# Nanobody variants against a DUF3221 domain-containing protein

The target was a DUF3221 domain-containing protein from Eubacteriales.

Target sequence: MKCCSYKKGIIVEINKDISDEFIFITIAEDVNNIYTFVRLVYSNATIILDCEYNEISVEQLDLGDTVFVYHSNIMTMSIPPQTQAYIIEVK

Starting nanobody, numbered sequentially: EVQLVESGGGLVQPGRSLTLSCAASGSISNILLSGWYRQAPGKQRELVAAIVVTGELYADSVKGRFTISRDNAKNSIYLQMNSLRPEDTALYYCARFTEDVDPKEYWGQGTQVTVSS

Folding the sequences together gives this model.
């Protein structure tokens, strides 16, 4: 059995230009430390919730937003590591 | 090795302006974030402003007063600081964070900004 992983961070990048299918969202737990950065893959299966738990679109995310993210346990070996986002909660 | 050099710090009165500059000695590839951070005595270093691929970030305390910009031809970033307050007193660092195969944090030595009567 694999558990989901969870991470808190601040959005530092939202990149729509790499792929027509996916959006790449980089978050930082500590903006002073690149090793705390994680690149999230947003897909049509990813759910984004606002602070009242209403579903919102990815277009409503902004740089600097604080988010809580549930993501895959599988992460690439790159820095920042890349992983699939399941749920993004904007706080 | 590429070096970052800040300049433009100094002692200024409240309400005045300063422009900080940060030049890189060479080209840096695969930049994820180019930014200005600051650290006041006894406090943790904090992000002030950053340029990322798709936009700009500002700390809430500086929004509307500070502006980050860049000149890629000069390998430089700038911080225009208007309406300076005593709370802006800090050592200001520029940074560049890279990604992919050879990720690195590049930090300057810092330039002091002191806002005081």
């Amino acid at each position: 059995m694999k558990c989901c992983s969870y991470k808190k961070g601040i959005i530092v990048e939202i990149n729509k230009d790499i792929s027509d299918e996916f959006i790449f969202i980089t978050i930082a737990e500590d903006v002073n430390n690149i090793y705390t950065f994680v690149r999230l893959v947003y897909s049509n299966a990813t759910i984004i919730l606002d602070c009242e738990y209403n579903e919102i679109s990815v277009e409503q995310l902004d740089l600097g937003d604080t988010v809580f993210v549930y993501h895959s346990n599988i992460m690439t070996m790159s820095i920042p590591p890349q992983t699939q986002a399941y749920i993004i909660e904007v706080k | 090795e590429v070096q970052l050099v800040e300049s433009g710090g100094g002692l200024v009165q409240p309400g005045r302006s300063l422009t900080l500059s940060c030049a890189a000695s060479g080209s840096i590839s695969n930049i994820l974030l180019s930014g200005w951070y600051r650290q006041a005595p006894g406090k943790q270093r904090e992000l002030v402003a950053a340029i990322v691929v798709t936009g700009e970030l500002y700390a809430d305390s500086v929004k509307g007063r500070f502006t980050i910009s860049r000149d890629n031809a000069k390998n430089s970033i700038y911080l225009q600081m208007n309406s300076l307050r005593p709370e802006d007193t800090a050592l200001y660092y520029c940074a560049r964070f890279t990604e992919d195969v050879d990720p690195k944090e590049y930090w300057g030595q810092g330039t002091q900004v002191t806002v005081s009567s």

All structures and binding outcomes here were predicted by computer, and none was measured in an assay.

## 1. L32F

The binder's Leu32, in CDR1, rested against target Phe37 and Pro80. Modeling L32F suggested that it impaired binding, so leucine stayed. The variant could not be placed reliably, perhaps because the ring was too bulky there.

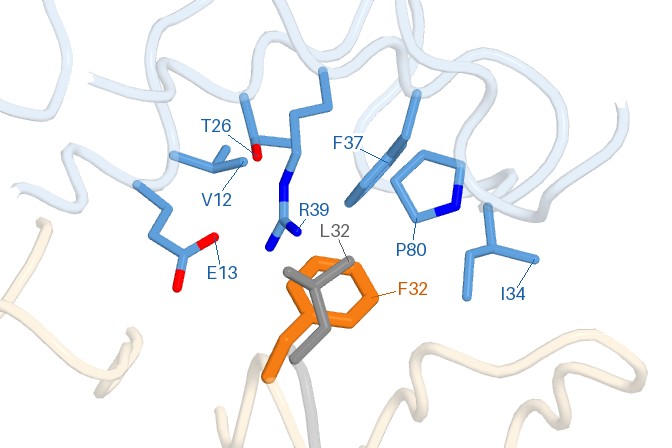
L32F, with the old side chain gray, the new one orange, and target residues including Phe37 and Pro80 blue. The close-ups each come from a single predicted structure, whose polar contacts are dashed; the text counts only contacts that most of the models share.

## 2. P103G

Pro103, in the binder's CDR3, lay against target Ile79. Predicted binding under P103G was greatly improved, making this the best design so far. Glycine only grazed target Tyr35 and Ile79, so contacts did not explain the gain. A freer backbone may have helped the loop settle.

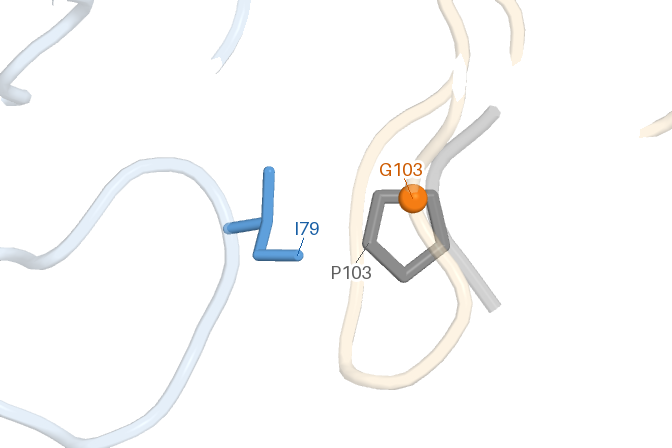
P103G beside target Ile79.

## 3. L32W and F97V

These substitutions enlarged binder Leu32, next to target Phe37 and Pro80, and shrank CDR3's Phe97, which contacted target Asn32, Ile34 and Phe37. Relative to the best design so far, they sharply reduced predicted binding. No dependable binding mode emerged. Crowding by tryptophan or loss of aromatic packing could each have been responsible.

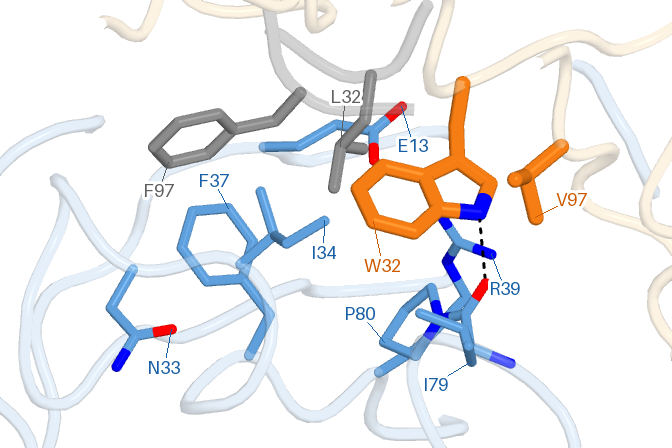
L32W and F97V near target Ile34, Phe37 and Pro80.

## 4. V101I

The binder's Val101, in CDR3, only brushed target Ile79. The V101I substitution was about neutral for predicted affinity and was not kept. Isoleucine skimmed target Met77, Ser78 and Ile79, probably burying too little extra surface to matter.

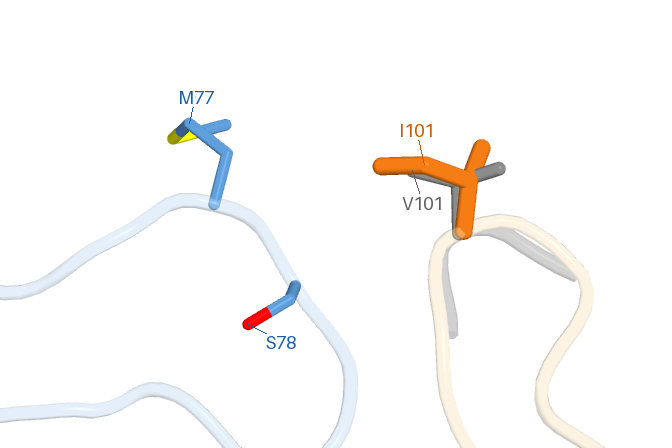
V101I beside target Met77 and Ser78.

## 5. G103F

Binder Gly103 made glancing contact with target Tyr35 and Ile79. When G103F was modeled, it appeared to impair binding severely. The complex had no trustworthy structure, but a large ring plausibly did not fit where compact glycine and proline had.

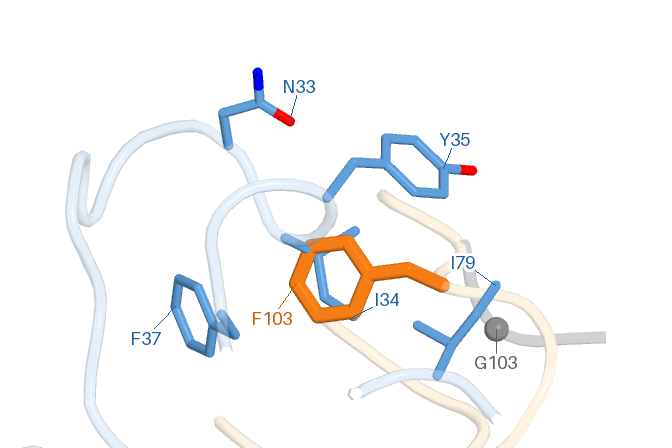
G103F laid onto the earlier pose, near target Ile34, Tyr35 and Ile79.

## 6. K104I

CDR3's Lys104 scarcely reached target Ile34 and Tyr35. Computed binding under K104I was badly impaired. The variant found no convincing placement, which the faint original contacts did not explain. A branched hydrophobic residue may have disturbed the loop's shape.

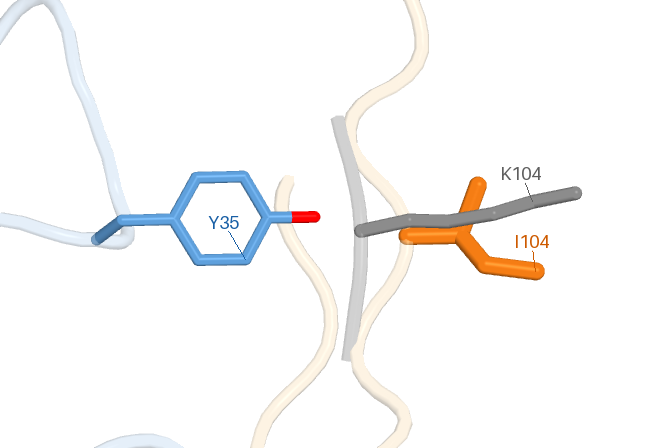
K104I superimposed on the earlier pose, beside target Tyr35.

## 7. D100L

Asp100, in CDR3, shared a backbone-to-backbone hydrogen bond with target Ile79. Compared with the best design so far, D100L greatly reduced predicted binding. The resulting geometry was uncertain. Since the bond needed no side chain, leucine may have interfered by crowding or reshaping the loop.

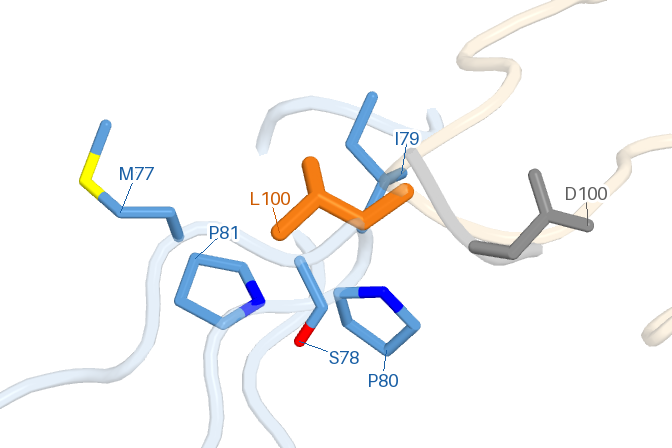
D100L laid onto the earlier pose, along target Met77 to Pro81.

## 8. F97I and T98R

In CDR3, Phe97 sat against target Asn32, Ile34 and Phe37, while Thr98 lightly touched target Ile34 and Ile79. Together, F97I and T98R strongly reduced predicted affinity. No reliable complex formed in the model. Losing the ring was a plausible cause, but its effect could not be separated from that of adding a long, charged arginine.

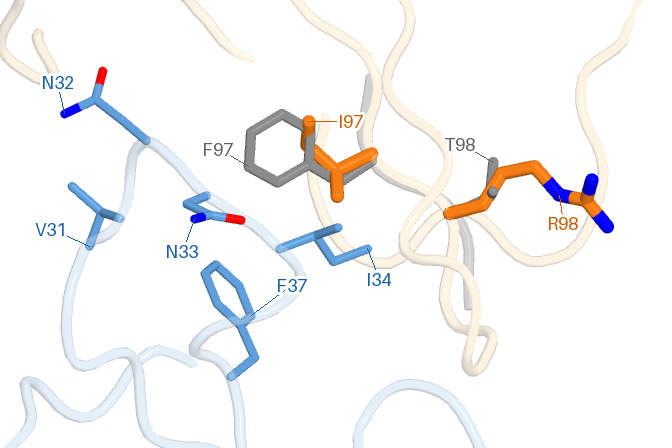
F97I and T98R overlaid on the earlier pose, near target Asn32, Ile34 and Phe37.

## 9. D100G

Binder Asp100 still held target Ile79 through its main chain. The modeled D100G substitution appeared to enhance binding and was carried forward with Gly103. Glycine kept the same hydrogen bond, suggesting that the aspartate side chain was dispensable and that removing it eased the backbone's approach.

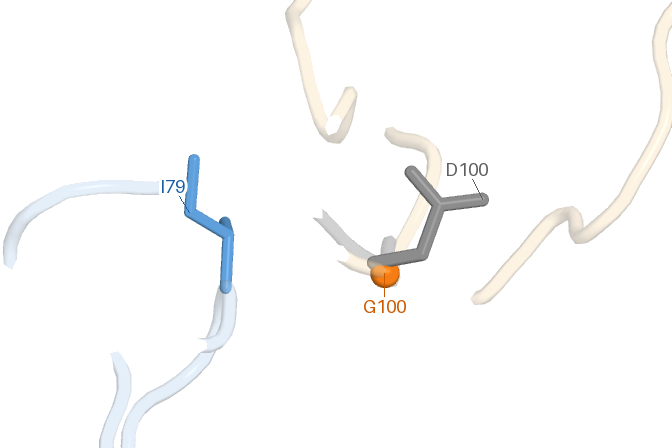
D100G beside target Ile79.

## 10. E99D and G100W

CDR3's Glu99 formed a salt bridge with target Arg39, and its neighbor Gly100 bonded to the backbone of target Ile79. Predicted binding under E99D and G100W was severely impaired. The binder's position was unresolved. A shorter acid and a bulky indole may have strained adjacent anchors, though their shares were unclear.

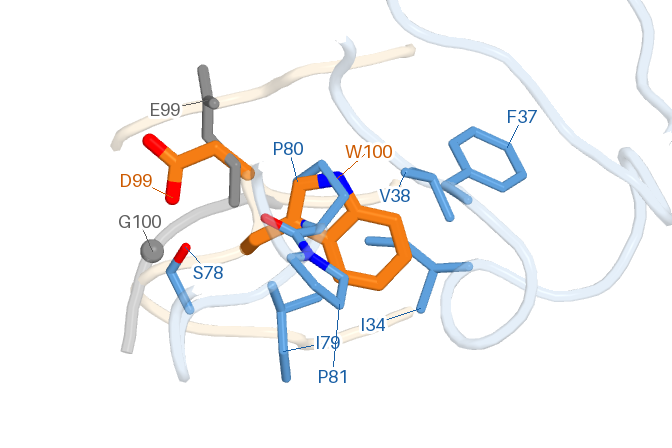
E99D and G100W laid onto the earlier pose, near target Phe37, Ile79 and Pro80.

## 11. G55S and G103P

Gly55, in CDR2, hardly touched target Leu63, and binder Gly103 brushed target Tyr35 and Ile79. Combining G55S with G103P improved predicted binding over the best design so far, and both were kept.

Ser55 packed against target Glu13 and Leu63 and hydrogen-bonded to the backbone of target Ile14, while the restored Pro103 lay against target Ile79 again. Elsewhere, the binder's Leu47 gained a backbone hydrogen bond to target Asn32, and its Val52 and Val101 gained packing with target Glu13 and Ser78, respectively. Binder Leu32 left target Phe37, and binder Tyr37 lost its hydrogen bond to target Val31 and its packing with target Asn32.

Serine's new contacts were the likelier source of the gain, since glycine had earlier outperformed proline at 103, but G55S was never tested alone.

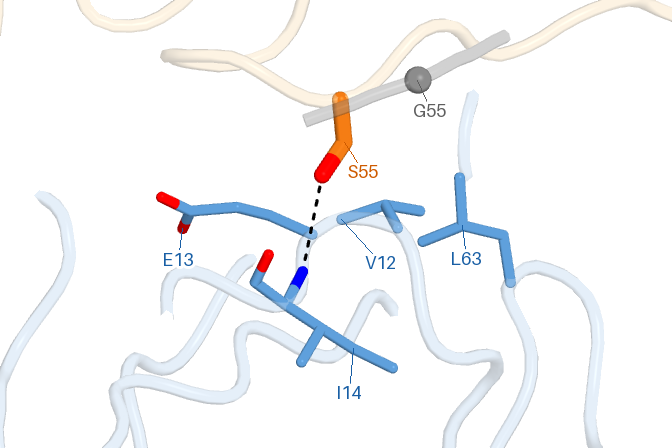
G55S among target Val12, Glu13, Ile14 and Leu63.

## 12. E99I

The binder's Glu99 was paired with target Arg39. The E99I substitution greatly reduced expected affinity. No credible arrangement was found, consistent with a hydrocarbon side chain being unable to balance the arginine's positive charge.

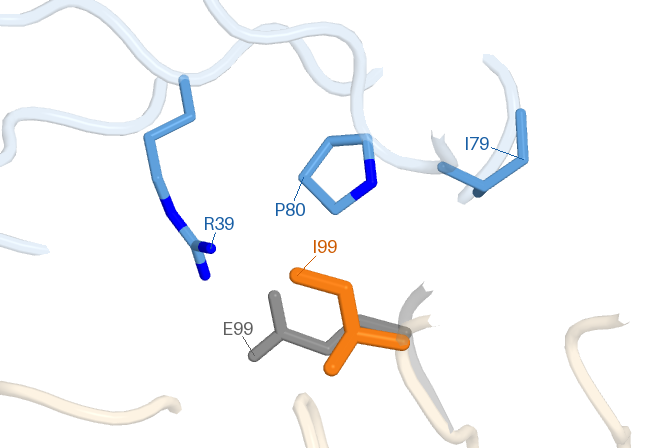
E99I overlaid on the earlier pose, with target Arg39, Ile79 and Pro80.

## 13. E105A

At this stage, CDR3's Glu105 leaned on target Tyr35 and hydrogen-bonded to it. In the model, E105A appeared to impair binding. Alanine made no consistent target contact, presumably because it was too short and had no polar group to offer.

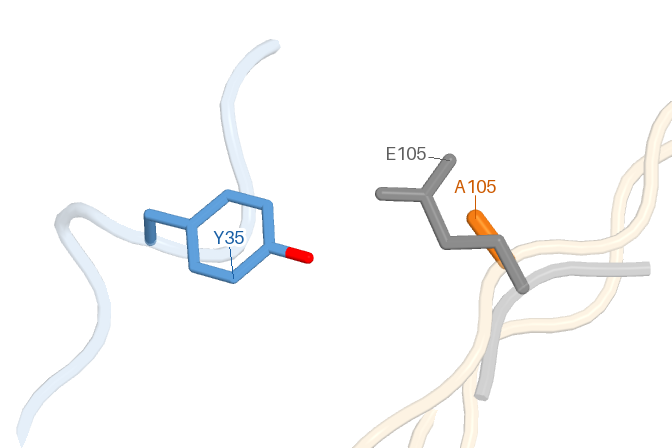
E105A beside target Tyr35.

## 14. E99D

This substitution shortened binder Glu99, the partner of target Arg39, by one methylene. Predicted binding under E99D was greatly impaired. Aspartate still formed the salt bridge, so the contacts alone did not explain the drop. Its shorter reach may have pulled the loop out of its preferred position.

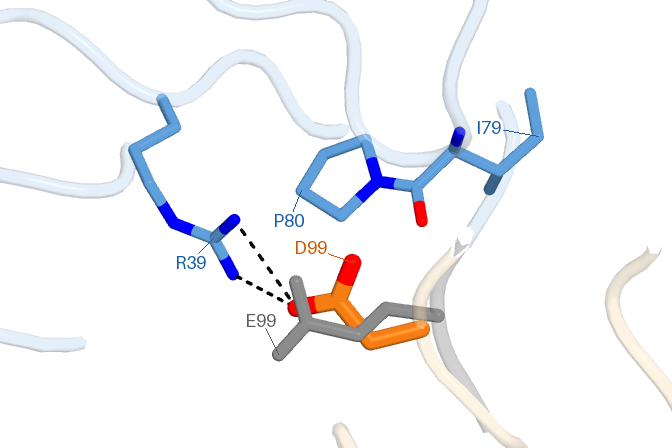
E99D with target Arg39, Ile79 and Pro80.

## 15. V52N

Val52, in CDR2, nestled against target Val12 and Glu13. Relative to the best design so far, V52N cut predicted binding sharply. The variant had no well-defined placement. Burying a polar amide against the target's valine probably cost more than it returned.

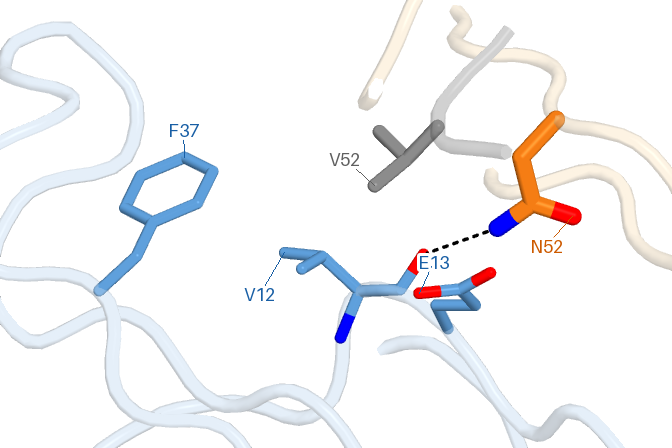
V52N near target Val12, Glu13 and Phe37.

## 16. S55W and E99D

Binder Ser55 contacted target Glu13, Ile14 and Leu63, and binder Glu99 paired with target Arg39. The S55W and E99D substitutions greatly reduced predicted affinity.

The nanobody adopted a different pose. Its Trp55 packed against target Val12 and Val31 and hydrogen-bonded to the Val12 backbone. Its Asp99 kept the salt bridge, hydrogen-bonded to target Asn15 and touched target Ile18 and Phe24, but sat near the like charge of target Glu13. E99D alone had already been very costly, so tryptophan's contribution was uncertain.

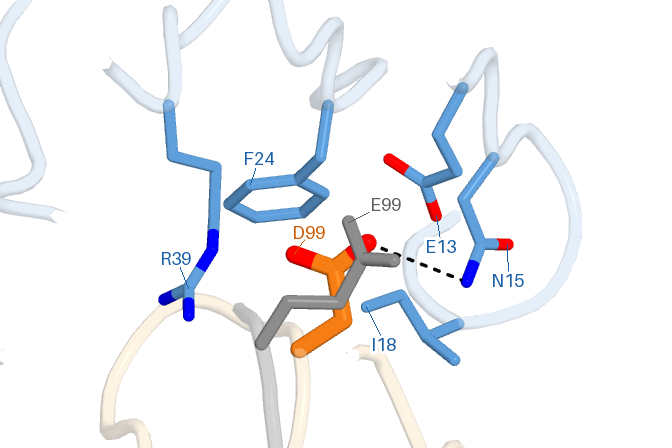
E99D with the old binder laid onto the new pose, near target Glu13, Asn15 and Arg39.

## 17. E99W and P103G

Binder Glu99 engaged target Arg39, and binder Pro103 rested on target Ile79. Modeled together, E99W and P103G appeared to impair binding severely.

Trp99 merely grazed target Ile79 and Pro80, and Gly103 brushed target Tyr35 and Ile79. Binder Leu32 gained packing with target Ile34 and Phe37, and binder Tyr37 regained its bond to the backbone of target Val31. However, the binder lost hydrogen bonds from Leu47 to target Asn32 and from Glu105 to target Tyr35, along with Val101's packing on target Ser78. The missing salt bridge was the likeliest cause, given that P103G had helped in an earlier background.

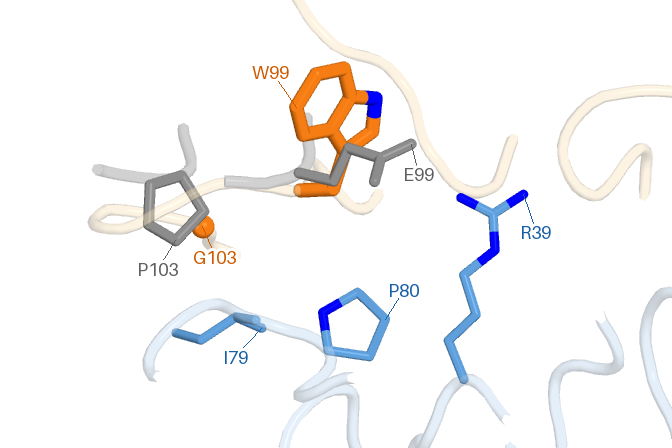
E99W and P103G with target Arg39, Ile79 and Pro80.

## The final design and what the predictions favored

Variant 11 was best overall, with far better predicted binding than the start and a confidently modeled interface. It differed from the start by G55S and D100G, since position 103 had returned to proline.

Final sequence: EVQLVESGGGLVQPGRSLTLSCAASGSISNILLSGWYRQAPGKQRELVAAIVVTSELYADSVKGRFTISRDNAKNSIYLQMNSLRPEDTALYYCARFTEGVDPKEYWGQGTQVTVSS

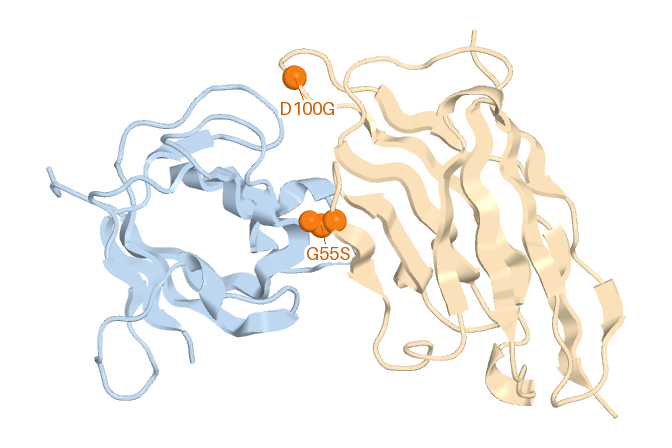
The final complex, with the target pale blue, the binder pale orange, and G55S and D100G as orange spheres.

In CDR3, the predictions favored glutamate at 99 facing target Arg39, where length seemed to matter as well as charge. They preferred glycine at 100 for the backbone bond to target Ile79, and glutamate over alanine at 105 against target Tyr35. Position 103 suited compact glycine or proline, while 101 accepted valine or isoleucine.

In CDR2, they favored hydrophobic valine at 52 against target Val12, and probably a small hydrogen-bonding residue at 55 near the backbone of target Ile14. The binder's Leu32 and Lys104 were best retained, as was Phe97 against target Ile34, although it was only ever changed alongside another residue.

The changes to avoid, by these predictions, were aromatic bulk at binder positions 32 and 103, large side chains at 100, asparagine at 52, isoleucine at 104, and shortening or removing the acid at 99.